Scientist: The target is a PRD domain-containing protein from Atopobiaceae, possibly a single domain of it: MERDELDERIEVLRSCGFVDDAQARELEGMAEALVRECGVSRESEVLATLVTHVAAALRRVREGEPITPLAPETLQDVRESPVYEEALRIQRELLDIISTELPDAEKDFVLVHVGGLLLSQANE

The starting binder is a nanobody: QVQLVESGGGLVQAGGSLRLSCAASGRISKKLLVGWFRQAPGKEREFVAVVFLNDHFIDYAHSVKGRFTISRDNAKNTVYLQMNSLKPEDTAVYYCAVHARSRDGGVEFYWGQGTQVTVSS

Co-folded model of the target and the binder:
């Protein structure tokens, strides 16, 4: 059996120091929630990208590194998206899984990635 | 087994540039992280730059953003770190690392021996 690519990516993120053991388990839980809620394949590149960006956000918060906020136009595009309400609900669920409180700018990035994931499933 | 050889280090004046290279002499999984880390005397090894799976993810330590650029040439099995606007604080031994499968089926980092970068004021 091939190793699950998502499990491998989370292990890489832990091994390189982006996340600790507890955070790695949170990322696994987040991925499982997305598979359940969105029906996305665990092999999805969009899912893996979302997981990777959350891991990077956790590193940035731990190190006190600010992120450049999303452009207002990008946020408006998300709000006008047909998946906006669902993306917001899922974003809140993911943020509850992660024990670290993310700054608003990071929450916005999570929202955009969830929206992108939902839109990728709409083309099925 | 992967062997890594760093090169391109040296002594440079503040504000100068260096390009580090890391050549791998073995199969590197394209699914795994490749990156640069550094260690100054008396300090812990720290993350500098990573590129993840087919360049879909690239990240930098805050202290080097805008000054350093990681890249790779998969045909040559080589990873680069372009370092511009160097500061004395960048003085360290620089290590490349790849995440690859061990013989026992696990996943682990393989590290190079390091290359010294010294930035004088």
């Amino acid at each position: 059996m091939e190793r699950d690519e998502l499990d491998e990516r989370i292990e890489v993120l832990r091994s390189c120091g982006f996340v600790d053991d507890a955070q790695a388990r949170e990322l696994e839980g987040m991925a499982e929630a997305l598979v359940r809620e969105c029906g996305v394949s665990r092999e999805s590149e969009v899912l893996a990208t979302l997981v990777t960006h959350v891991a990077a956000a956790l590193r940035r918060v731990r190190e006190g590194e600010p992120i450049t906020p999303l452009a207002p136009e990008t946020l408006q595009d998300v709000r006008e998206s047909p998946v906006y309400e669902e993306a917001l609900r899922i974003q809140r669920e993911l943020l509850d899984i992660i024990s670290t409180e993310l700054p608003d700018a990071e929450k916005d990035f999570v929202l955009v990635h969830v929206g992108g994931l939902l839109l990728s499933q709409a083309n099925e | 087994q992967v062997q890594l050889v760093e090169s391109g280090g040296g002594l440079v004046q503040a504000g100068g540039s260096l390009r580090l290279s890391c050549a791998a002499s073995g199969r590197i999984s394209k699914k795994l992280l490749v990156g640069w880390f550094r260690q100054a005397p008396g300090k812990e090894r720290e993350f500098v730059a990573v590129v993840f799976l087919n360049d879909h993810f690239i990240d930098y330590a805050h202290s080097v953003k805008g000054r350093f650029t990681i890249s790779r040439d998969n045909a040559k099995n080589t990873v680069y770190l372009q370092m511009n606007s160097l500061k004395p604080e960048d003085t360290a031994v620089y290590y490349c690392a790849v995440h690859a499968r061990s013989r026992d089926g696990g996943v682990e980092f393989y590290w190079g021996q390091g290359t010294q970068v010294t930035v004088s004021s």

Where does it sit?

Colleague: Its CDRs and part of its framework cover the target's helical residues E8, R9, V12, S15, C16, T52, A56 and R59, plus F18 and E65 in loops. Numbering is sequential along each chain, with no antibody scheme. All structures and changes in binding are computed, and none has been checked by experiment.

Scientist: What does the first trial, L to P at position 53 in CDR2, do?

Colleague: It is predicted to be neutral, so the starting design remains the current lead. Leucine makes no lasting contact, and proline only grazes the target's R9 and E45. Contacts gained and lost elsewhere may cancel.

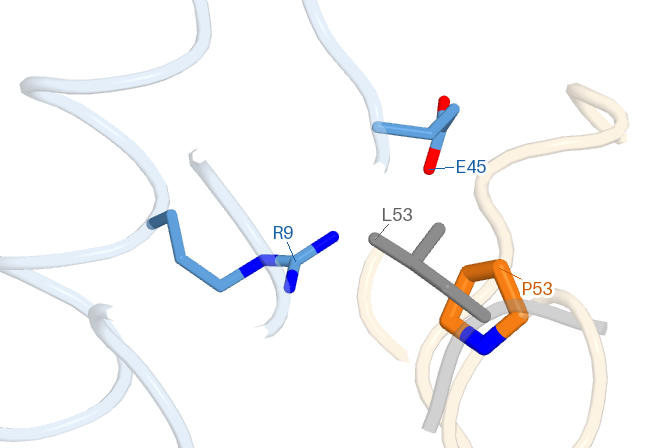
L to P at position 53 near target R9 and E45, with the old side chain gray, the new one orange and target residues blue. The close-ups each come from a single predicted structure, whose polar contacts are dashed; the description keeps to bonds found in a majority of the models.

Scientist: What about F to T at position 52 with G to S at position 105?

Colleague: The pair underperforms in silico and is dropped. The binder's F52 lies against the target's R9 and V12, while G105 in CDR3 skims R3. The mutant cannot be placed reliably. Small, polar threonine probably covers less than the ring does, but either mutation could be responsible.

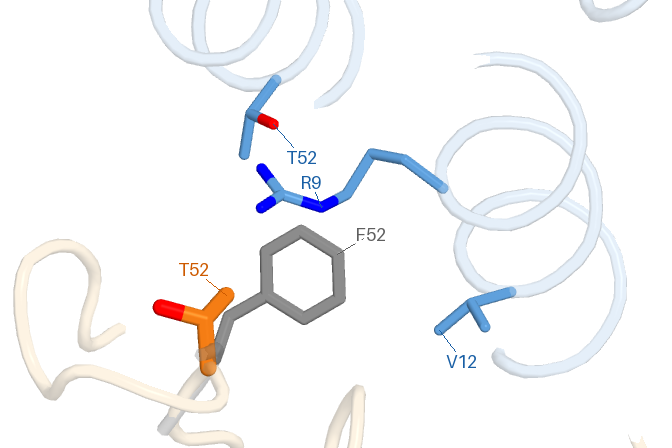
F to T at position 52, with target R9, V12 and T52.

Scientist: And K to R at position 31 with F to T at position 109?

Colleague: Together they are predicted to be neutral, and neither is kept. In CDR1, arginine turns a glancing contact into a salt bridge with the target's E5. In CDR3, threonine gives up most of phenylalanine's contact with the target's S15 and C16. One may offset the other.

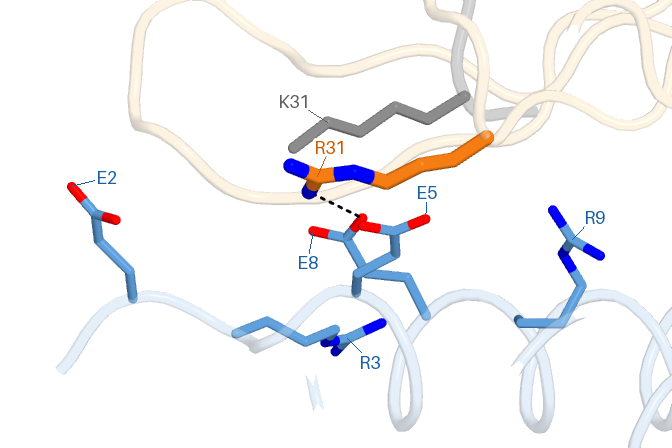
K to R at position 31, with target E5, E8 and R9.

Scientist: How does L to I at position 53 with F to Y at position 57 fare?

Colleague: No real change is computed, and the current lead stays. Neither leucine nor isoleucine holds the target. Tyrosine, also in CDR2, keeps phenylalanine's contacts with the target's T52 and A56 but loses F18 and H53.

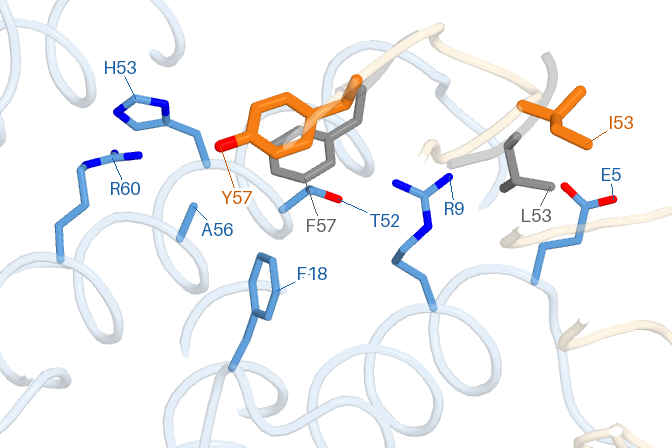
L to I at position 53 and F to Y at position 57, with target F18, T52, H53 and A56.

Scientist: What comes of S to I at position 29 and D to L at position 59?

Colleague: That combination is computed to be unfavorable and is discarded. S29 in CDR1 has no steady partner, but the binder's D59 in CDR2 touches the target's F18 and pairs with its R59. Leucine cannot form that salt bridge, a plausible cause, though the mutant's placement is too uncertain to tell.

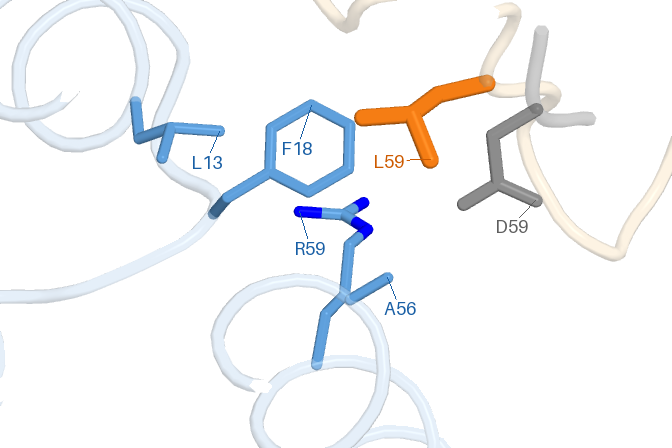
D to L at position 59, with target F18, A56 and R59.

Scientist: Suppose F goes to M at position 52 and F to I at position 57.

Colleague: This is predicted to destabilize the complex, so both phenylalanines stay. They cover the target's R9, V12, F18, T52, H53 and A56. No dependable model emerges, but since both replacements are hydrophobic, ring shape may matter at one or both positions.

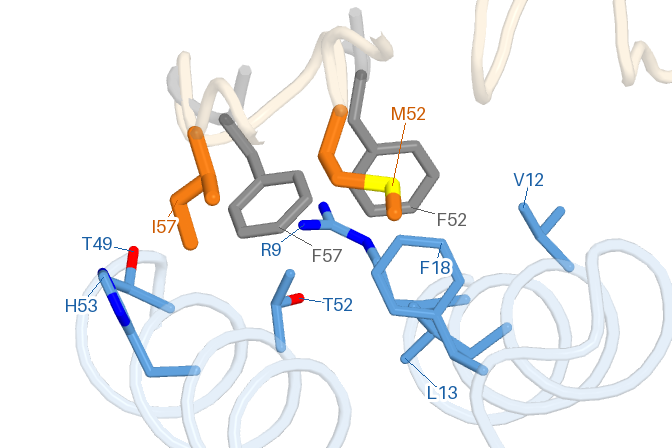
F to M at position 52 and F to I at position 57, with target R9, V12, F18 and T52.

Scientist: Take S to I at position 29, L to N at 32, F to L at 52 and R to K at 101.

Colleague: The set is predicted to be deleterious and is left behind. It removes the ring at 52, puts a polar group in CDR1 near the target's V12, and alters CDR3's salt bridge to the target's E8. The new arrangement is unresolved, so the blame cannot be divided.

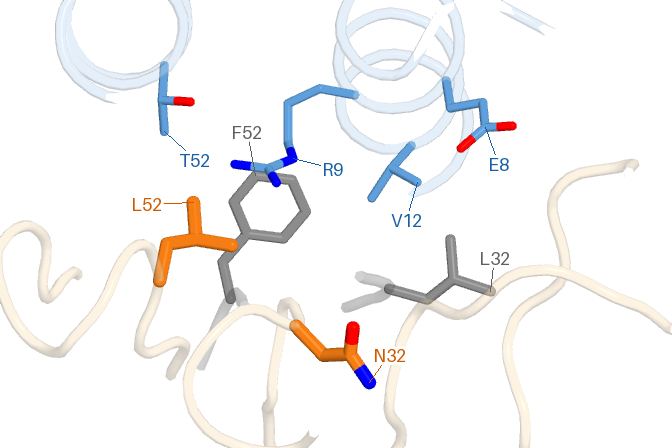
L to N at position 32 and F to L at position 52, with target E8, R9 and V12.

Scientist: What does F to W at position 57 do?

Colleague: It outperforms the starting design in silico and becomes the current lead. Tryptophan keeps the target's F18, T52 and A56 while letting go of H53, and its broader ring probably covers this patch better. The binder's N54 and H99 also gain hydrogen bonds to the target's R9 and S15, respectively.

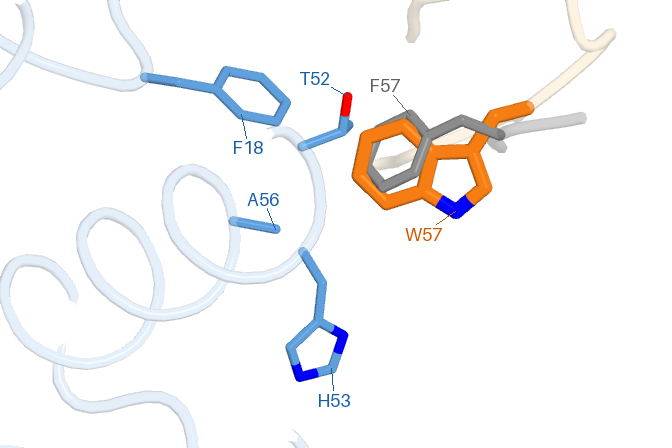
F to W at position 57, with target F18, T52, H53 and A56.

Scientist: How about L to A at position 32, N to R at 54, W to G at 57 and F to L at 109?

Colleague: They are computed to be strongly unfavorable, and none is kept. The original residues meet the target's V12, R9, F18 and S15, respectively. No trustworthy pose results, but glycine removes the whole tryptophan ring, and arginine could repel R9 where asparagine hydrogen-bonds to it.

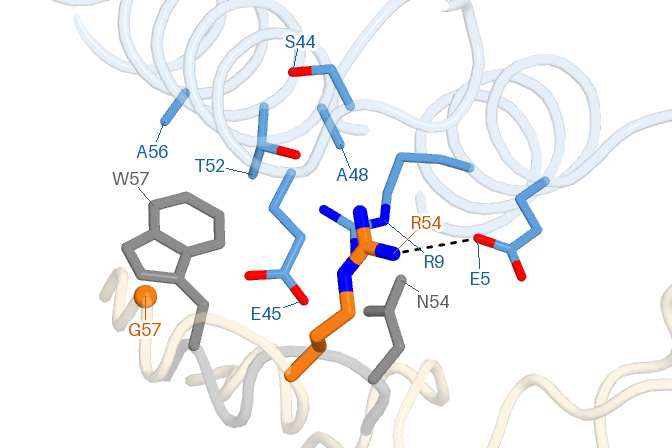
N to R at position 54 and W to G at position 57, with target R9, T52 and A56.

Scientist: And K to R at position 30 with F to T at position 109?

Colleague: This pair is predicted to be beneficial, and both join the current lead. Threonine's hydroxyl replaces ring contact with a hydrogen bond to the target's S15. Position 30 in CDR1 has no steady contact before or after. The new bond may help, but the same threonine was part of a neutral pair earlier, so the credit is uncertain.

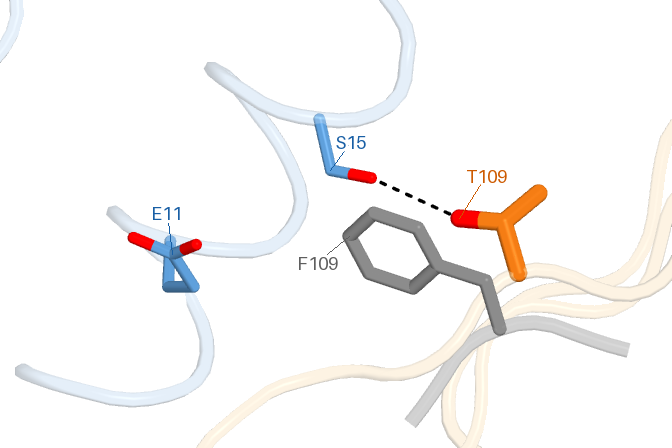
F to T at position 109, with target E11 and S15.

Scientist: What follows from F to Q at position 52, D to S at 55, G to L at 106 and V to Y at 107?

Colleague: The design underperforms badly in silico and is set aside. In the current lead, F52 covers the target's R9, V12 and L13, D55 pairs with R9, V107 rests on E11 and V12, and G106 has no partner. Losing both ring and charge beside R9 may be costly, though no credible complex shows it.

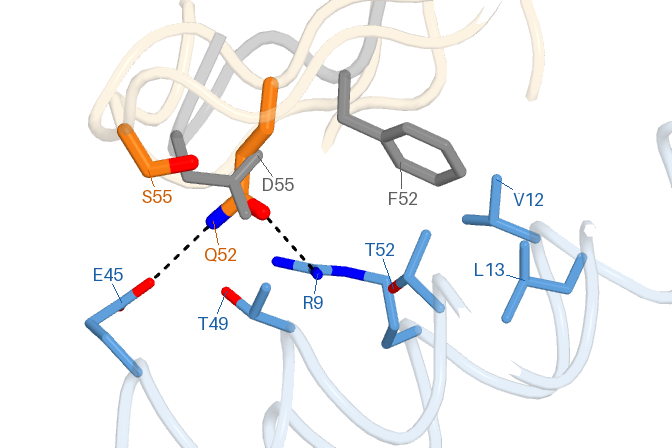
F to Q at position 52 and D to S at position 55, with target R9, V12 and L13.

Scientist: What about H to F at position 99 in CDR3?

Colleague: It is predicted to stabilize the complex greatly, and it enters the current lead. Phenylalanine sits on the target's S15 and C16 as histidine did, although the hydrogen bonds to S15 from both 99 and 109 disappear. A nonpolar ring is cheaper to bury, which apparently outweighs those bonds.

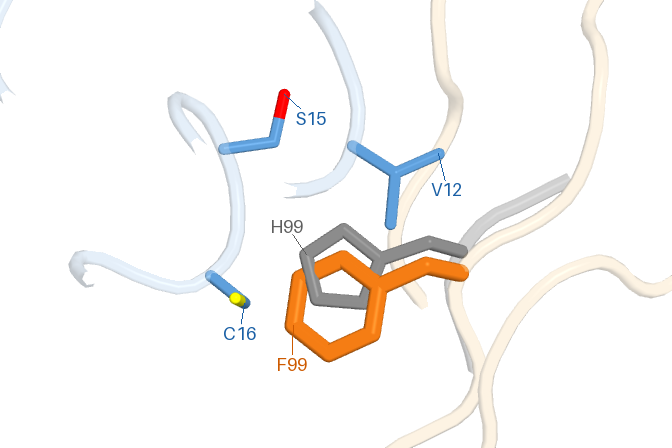
H to F at position 99, with target V12, S15 and C16.

Scientist: Now L to V at position 32, L to A at 33, R to V at 101 and V to L at 107?

Colleague: The combination is computed to be favorable, and all are carried forward. V32 keeps the target's V12, while A33 loses C16 and only brushes V12. L107 stays on E11 and V12. V101 still touches E8, but the salt bridge passes to the binder's R30. The binder's F37 and V50 now reach C16, so smaller CDR1 residues may allow a closer fit, though no mutation is isolated.

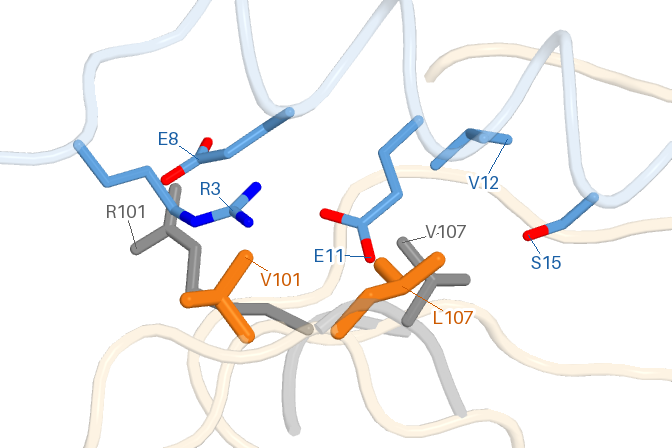
R to V at position 101 and V to L at position 107, with target E8, E11 and V12.

Scientist: How do R to V at position 30 and F to Y at position 52 compare?

Colleague: They are predicted to be highly deleterious, and the current lead stands. Valine cannot pair with the target's E8, and tyrosine adds a hydroxyl near its nonpolar V12 and L13. Either could hurt, and the modelled pose is too doubtful to decide.

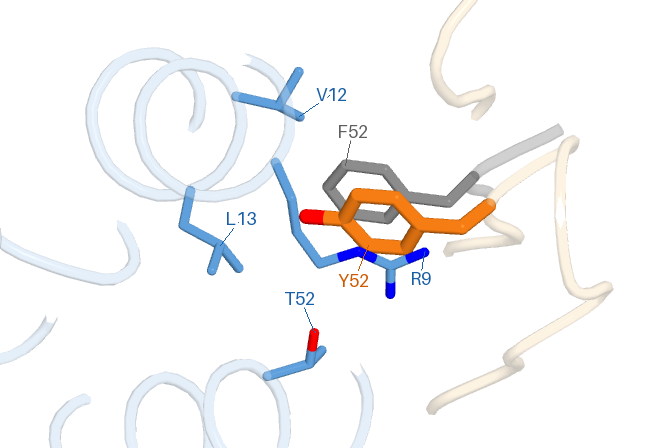
F to Y at position 52, with target R9, V12 and L13.

Scientist: And F to E at position 52 with V to H at position 101?

Colleague: That pair is computed to be very unfavorable and is not adopted. Glutamate forms a salt bridge with the target's R9 but abandons V12 and L13, and histidine hydrogen-bonds to E8. Meanwhile the binder's N54 and D55 lose R9, and R30 loses E8. The new polar contacts seem only to displace existing ones, while nonpolar coverage is lost.

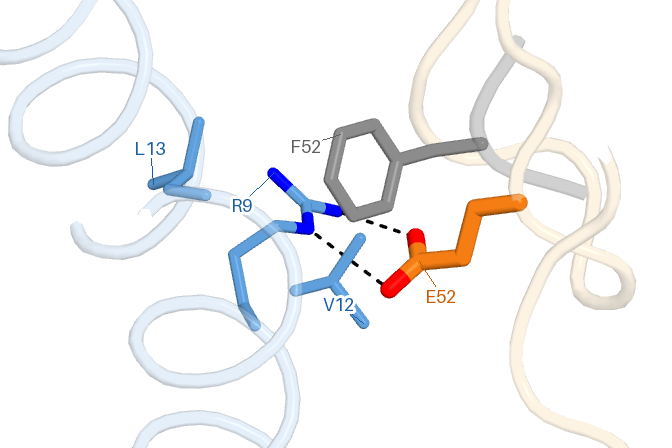
F to E at position 52, with target R9, V12 and L13.

Scientist: What does V to A at position 50 in CDR2 do?

Colleague: It is predicted to destabilize the complex severely, so valine stays. Valine nestles against the target's C16 and F18, and alanine reaches neither, probably leaving a cavity. The framework's K65 also loses its salt bridge to the target's E65.

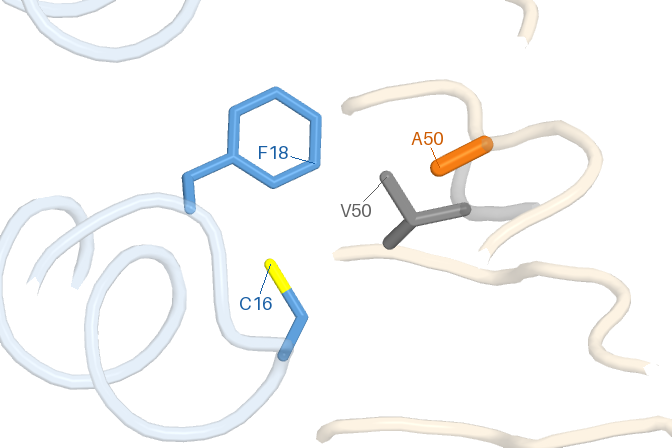
V to A at position 50, with target C16 and F18.

Scientist: And A to S at position 33?

Colleague: It is predicted to be neutral, and alanine is retained. Both small side chains just graze the target's V12, so the hydroxyl seems to matter little.

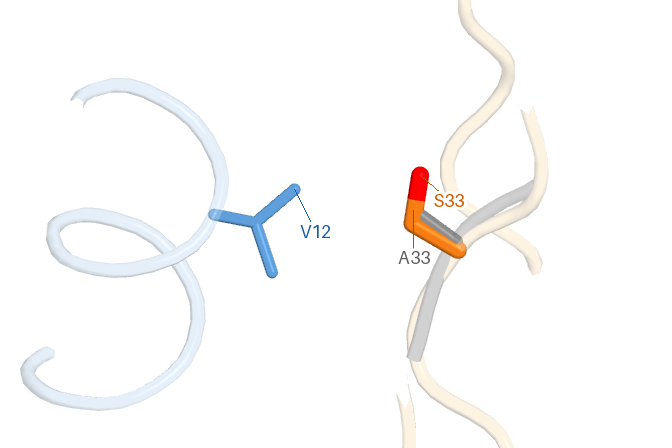
A to S at position 33, with target V12.

Scientist: What about F to K at position 52, W to T at 57, G to D at 106 and L to G at 107?

Colleague: The set underperforms by a wide margin in silico and is rejected. The nanobody adopts a different pose. K52 only skims the target's C16 and G17, T57 loses contact, and G107 drifts toward its T52 and A56. D106 hydrogen-bonds to the target's H53 and H113, which apparently cannot replace the lost hydrophobic anchors.

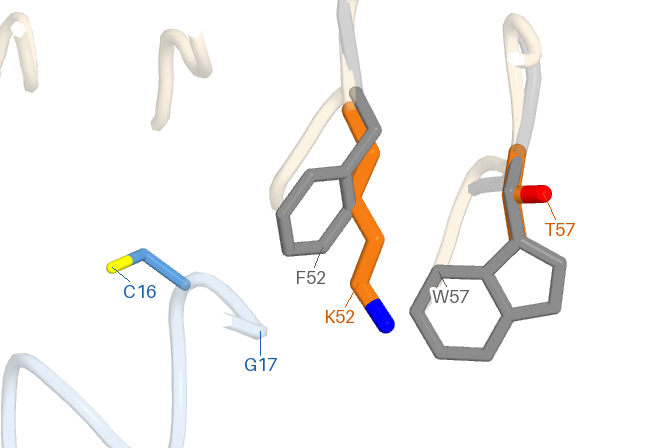
F to K at position 52 and W to T at position 57, with the old binder laid onto the new pose beside target C16 and G17.

Scientist: Which design comes out best overall?

Colleague: The current lead, carrying R30, V32, A33, W57, F99, V101, L107 and T109. It far outperforms the start in silico, with a confidently modelled interface. Its sequence is: QVQLVESGGGLVQAGGSLRLSCAASGRISRKVAVGWFRQAPGKEREFVAVVFLNDHWIDYAHSVKGRFTISRDNAKNTVYLQMNSLKPEDTAVYYCAVFAVSRDGGLETYWGQGTQVTVSS

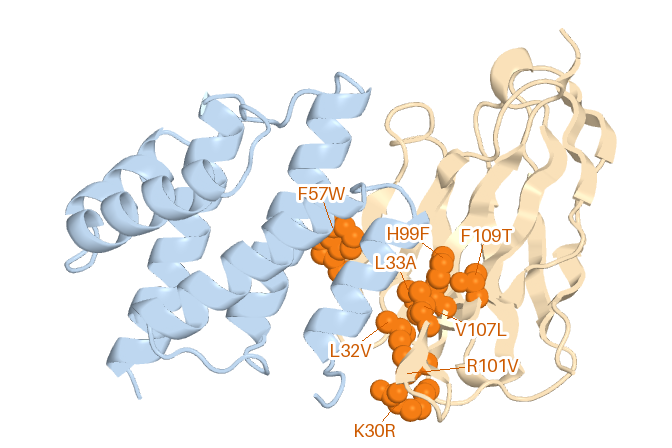
The whole final complex, with the target pale blue, the binder pale orange and side chains that differ from the start as orange spheres.

Scientist: So what does this target want from a binder?

Colleague: The predictions favor nonpolar coverage of its V12, L13, C16 and F18. On the binder, the clearest evidence supports phenylalanine at 99, tryptophan at 57 and valine rather than alanine at 50. Phenylalanine at 52 also looks important: every design replacing it underperforms in silico, though always with other mutations present. V32, L107 and the framework's F37 and F47 complete the surface, and position 33 tolerates alanine or serine.

Around that core, the models favor complementary charges, with the binder's R30, D55, D59 and K65 facing the target's E8, R9, R59 and E65, respectively. They argue against shrinking the central side chains, stripping those charges, or trading buried hydrophobic contact for new polar bonds.